The target is peptidoglycan-recognition protein 1 from Holotrichia diomphalia: TRSGPDLCPTIISKRDWGGNAALRVGYTSKPLERVVIHHTVTPECANEARCSSRMVSMQNYHMDELGYDDISYNFVIGGDGRVYEGVGWHKKGSHSPGWDSQSIGIAFIGDFTNKLPSREMLDAAKDLIVCAIELGELTRGYKLLGARNVKATKSPGDKLYREIQNWEGFTRRP

The starting design is a minibinder of 79 residues: MIETIEVSKSGTMTVKYRDRQGRLRKFTLPLRKMPRLEKRDRQRLANALRAAGVSEELVADALRVLEERWEQVQRKRAQ

The site centres on the target's stretch from N20 to K30, which includes a short strand, with R15, H90, K91 and E137 nearby. The binder's first strand lies along it, with backbone hydrogen bonds from E3 and I5 to target Y27 and V25, while its second helix supplies hydrophobic and charged side chains. All structures and binding effects here are computed, not measured. Each variant is made from the best design so far, called the reference, and compared with it.

## V7L

What does V7L do in the binder's first strand? Predicted binding is about the same. Valine and leucine both only graze target L23, so the extra carbon seems to find little to pack against. The reference stays.

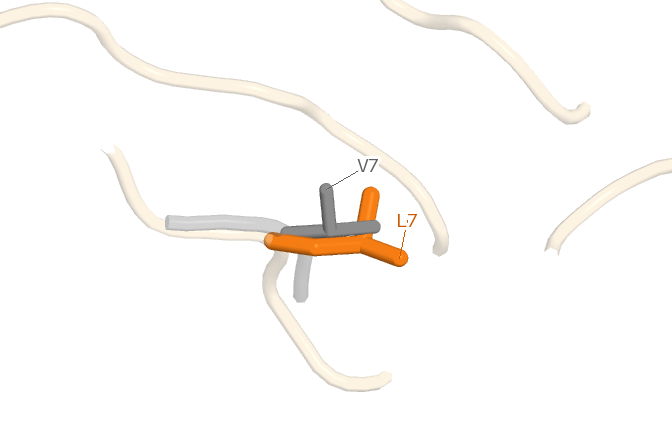
V7L, with the old side chain gray and the new one orange; target residues, blue in close-ups, are too distant to appear here. Dashes in these pictures mark polar contacts in a single prediction; only those that persist from model to model count as bonds in the text.

## T4S

How does T4S fare on the same strand? The modelled interaction gets weaker, and T4 is kept. Threonine lightly touches target R24, V25 and G26, whereas serine rests against R24. These contacts do not explain the loss, but threonine's branched side chain favors strands and may help hold this one in shape.

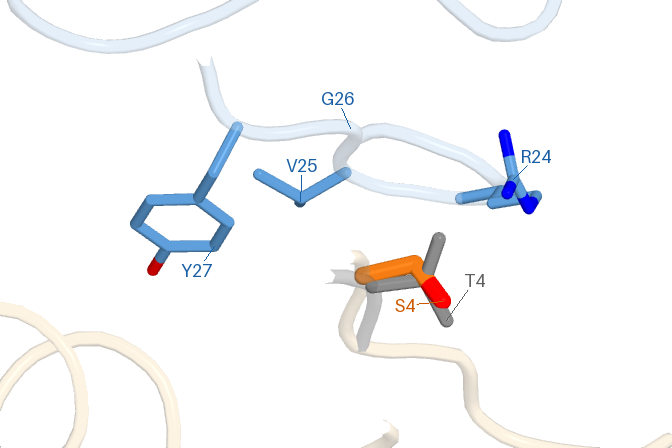
T4S beside target R24, V25, G26 and Y27.

## I2V

What happens when I2V shortens a side chain near the strand's start? The prediction is essentially unchanged, so I2 stays. Valine lies against target Y27 as isoleucine does, and apparently covers enough of the ring in this setting.

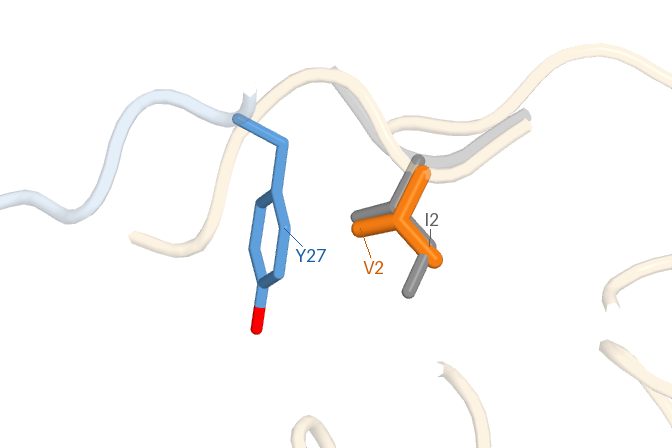
I2V next to target Y27.

## V7M

What about a longer, more flexible side chain, with V7M? Predicted binding is slightly stronger, and this variant becomes the reference. Methionine still only brushes target L23. Binder D61 gains packing against target Y27 and binder R69 loses it against target A21, but V7L produces those shifts too, so the small gain is unexplained.

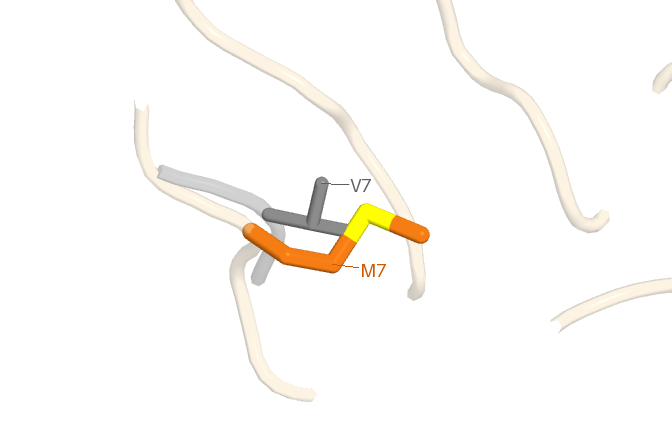
V7M, with no target residue near enough to draw.

## E71A

How does the second helix respond to E71A? The variant probably comes out behind in the prediction, and E71 is retained. Glutamate forms a salt bridge with target R15, while alanine makes no lasting contact. Losing that charge pair is a plausible cost.

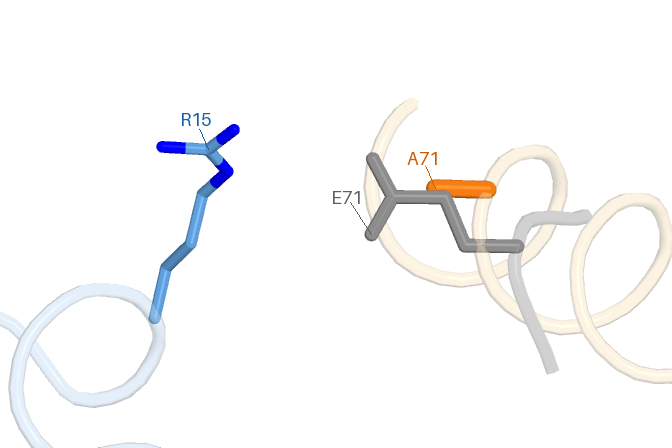
E71A and target R15.

## M7Q

Does making position 7 polar with M7Q matter? The modelled interaction holds about level, and M7 stays. Where methionine skims target L23, glutamine makes a backbone hydrogen bond with it, and binder Q72 gains contacts with target N20 and A21. These additions bring no clear benefit, but the tie suggests that position 7 need not be hydrophobic.

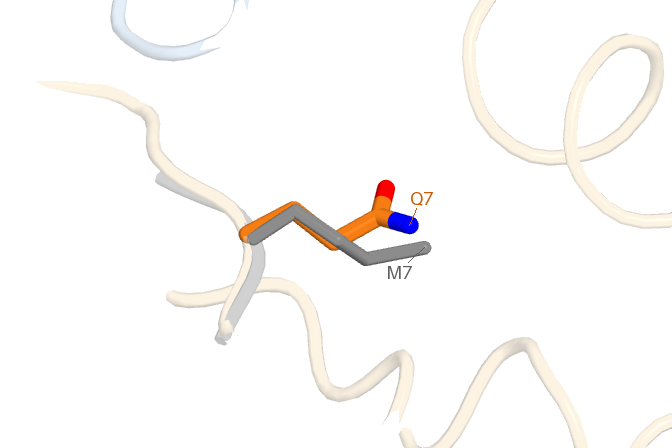
M7Q, with no target residue within drawing range.

## L58E

What follows when L58E adds a charge to the second helix? Predicted binding is far weaker, so L58 remains. Leucine sits against target Y27 and H90, whereas the glutamate variant cannot be placed reliably on the target. A likely reason is that a carboxylate is costly to shield from water and cannot replace leucine's nonpolar packing against the rings.

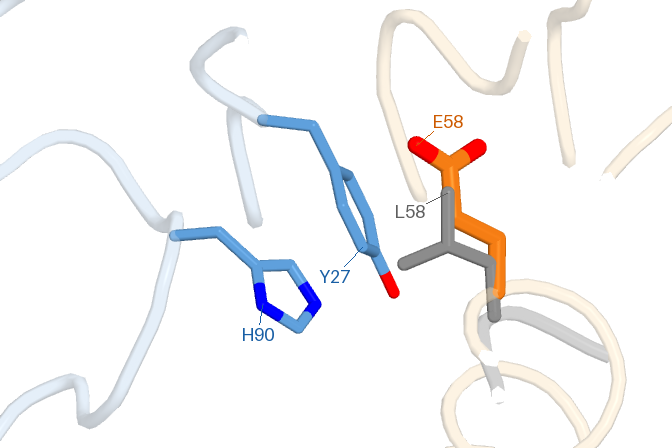
L58E with target Y27 and H90.

## E6Q

And if E6Q removes a charge from the strand? There is no clear change in the prediction, and E6 is kept. Glutamine loses the salt bridge to target R24 but still lies against that side chain. The charge pair therefore seems to add little, perhaps because water competes for it.

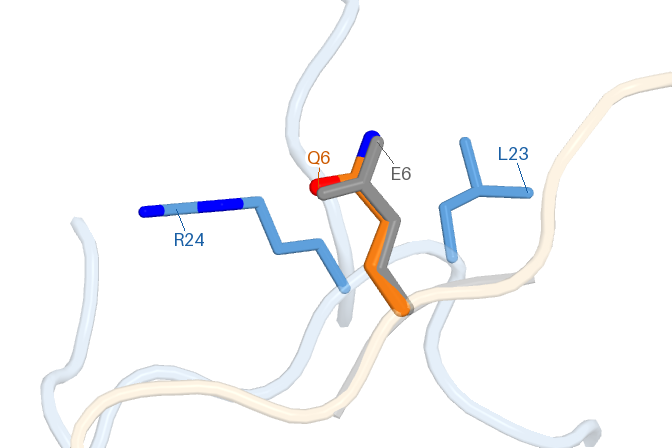
E6Q beside target L23 and R24.

## I5Y

What does an aromatic ring do in mid-strand, with I5Y? The modelled interaction gets much weaker, and the mutation is dropped. Binder I5 both hydrogen-bonds to the backbone of target V25 and presses against Y27; with tyrosine, no dependable binding arrangement emerges. The larger ring may not fit while the two backbones stay paired.

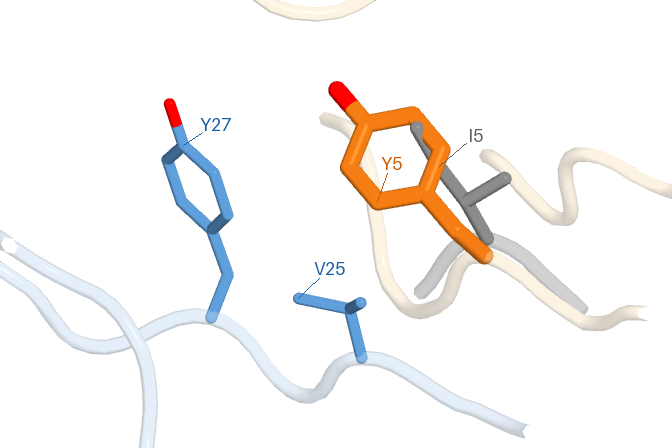
I5Y with target V25 and Y27.

## I2M and E57Y

How do I2M in the strand and E57Y in the second helix perform together? They roughly tie with the reference in the prediction, and neither is adopted. Methionine keeps the contact with target Y27. Tyrosine still meets target H90, but gives up both glutamate's salt bridge to target K30 and its unfavorable closeness to target E137. Those effects may cancel, though neither mutation is tested alone.

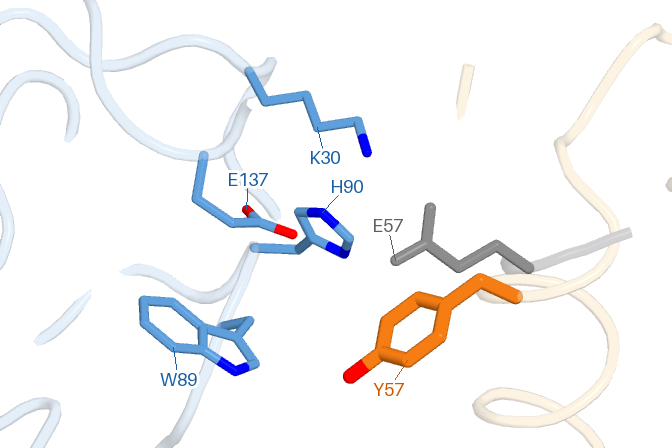
E57Y among target K30, W89, H90 and E137.

## I2V alongside M7

Does I2V behave differently now that the reference carries M7? Predicted binding again stays about the same, and I2 remains. Valine preserves the packing against target Y27, as it does in the starting background.

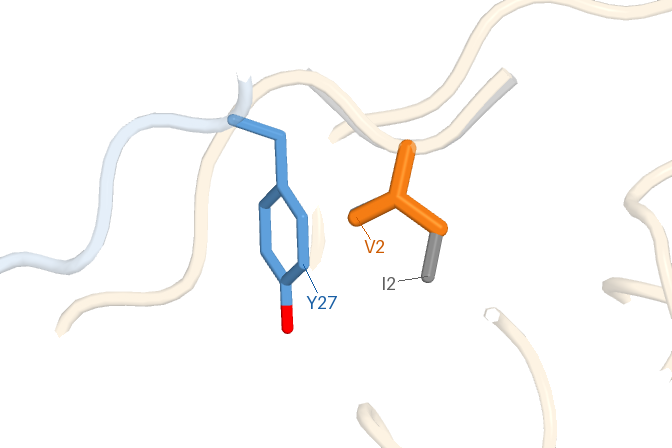
I2V against target Y27.

## I2V and L58M

What if I2V is combined with L58M? The pair comes out behind in the prediction and is discarded. Both positions still touch target Y27, M58 still reaches target H90, and new hydrogen bonds even form elsewhere. Since I2V alone is neutral on this reference, the loss points to L58M or the combination. Branched leucine may fit the two rings better than flexible methionine.

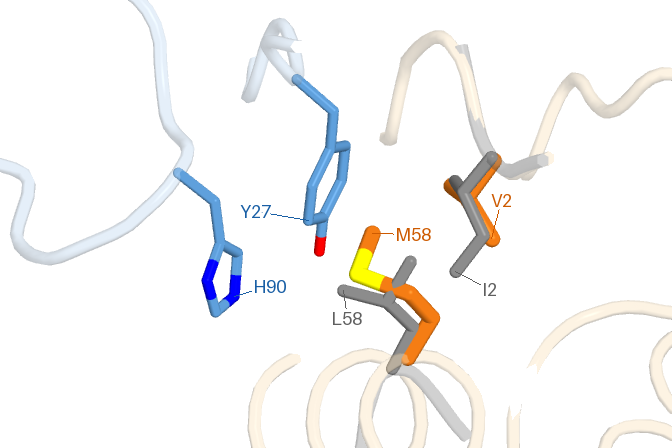
L58M and I2V with target Y27 and H90.

## Q72M

What does Q72M do farther along the second helix? Predicted binding is stronger, making this the new reference. Both side chains make only glancing contact with target A21, so the contacts offer no clear explanation. A nonpolar side chain may suit the surroundings of alanine's methyl group better than an amide does.

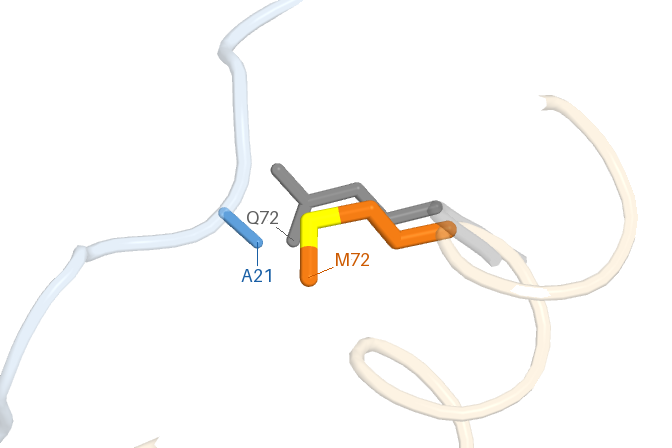
Q72M near target A21.

## I2V alongside M7 and M72

How does I2V fare with M72 in place? This time the modelled interaction gets weaker, and I2 is kept. Valine still contacts target Y27. Elsewhere, binder R64 gains a salt bridge to target E85 but also approaches the positive target K91. The cause is unclear, but a mutation that is neutral in one background need not be neutral in another.

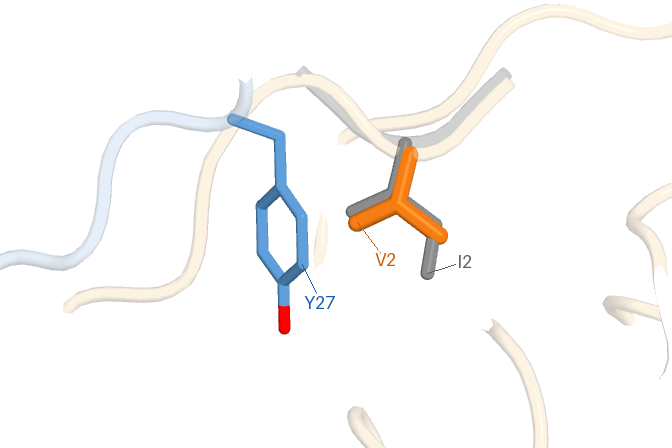
I2V beside target Y27.

## R36K and R69M

What comes of replacing two arginines, with R36K in a loop and R69M in the second helix? The variant comes out far ahead in the prediction, and both mutations enter the reference. Position 36 has no persistent target contact with either side chain. At position 69, a hydrogen bond to the backbone of target A22 gives way to light contacts with A21, A22 and L23.

Nearby, binder E68 and M72 now settle against target A21, and binder R75 hydrogen-bonds to target N20. Replacing a bulky, charged side chain may let the helix sit better on this largely nonpolar loop, but the gain cannot be assigned to either mutation alone.

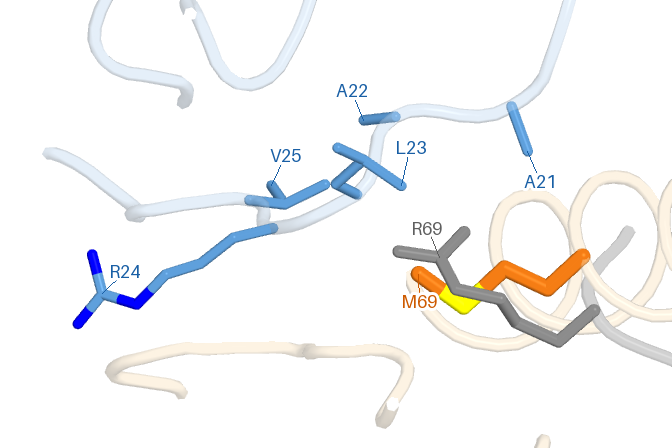
R69M with target A21, A22, L23, R24 and V25.

## K33D

Does reversing a charge in a binder loop with K33D have an effect? Predicted binding hardly moves, so K33 stays. Neither residue holds a contact with the target. The contacts of binder E68 with target A21 and binder R75 with target N20 disappear, suggesting that they are not essential.

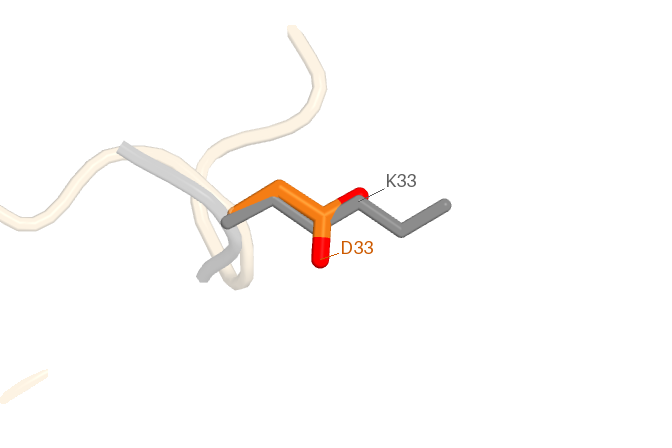
K33D, with no target residue close enough to show.

## I2S

What does a small polar residue do at the strand's start, with I2S? The modelled interaction gets weaker, and the reference stands. Isoleucine rests against target Y27, which serine scarcely reaches. A new contact between binder V65 and target V25 apparently does not make up for the lost hydrophobic cover.

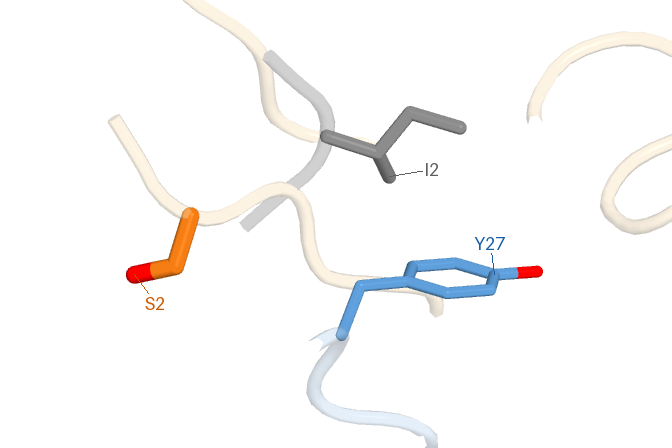
I2S near target Y27, with the old binder laid onto the new pose.

## What the predictions favor

The best design carries V7M, R36K, R69M and Q72M, and its predicted binding is far stronger than that of the starting design: MIETIEMSKSGTMTVKYRDRQGRLRKFTLPLRKMPKLEKRDRQRLANALRAAGVSEELVADALRVLEEMWEMVQRKRAQ

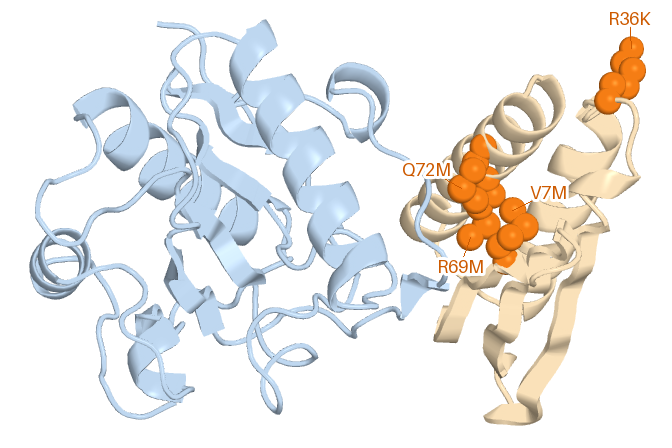
The final complex, with the target pale blue, the binder pale orange and side chains that differ from the start as orange spheres.

The predictions favor a binder strand paired with the backbone of target L23, V25 and Y27, plus well-fitted hydrophobic side chains around target Y27 and H90. Binder I5 and L58 appear central, with isoleucine the most dependable choice at position 2 and threonine preferred to serine at position 4. At the target's A21 to L23 loop, they favor methionine at binder position 72, and also at 69, though that is seen only together with R36K.

Charge pairs seem to matter unevenly. Binder E71 opposite target R15 is probably worth keeping, whereas binder E6 can lose its charge at little predicted cost. Binder D61 contacts target Y27 and K91 but is untested, and binder position 7 accepts several kinds of side chain. The binder changes to avoid are a negative charge at 58, a bulky ring at 5 and a small polar residue at 2, all of which replace a side chain that packs against target Y27.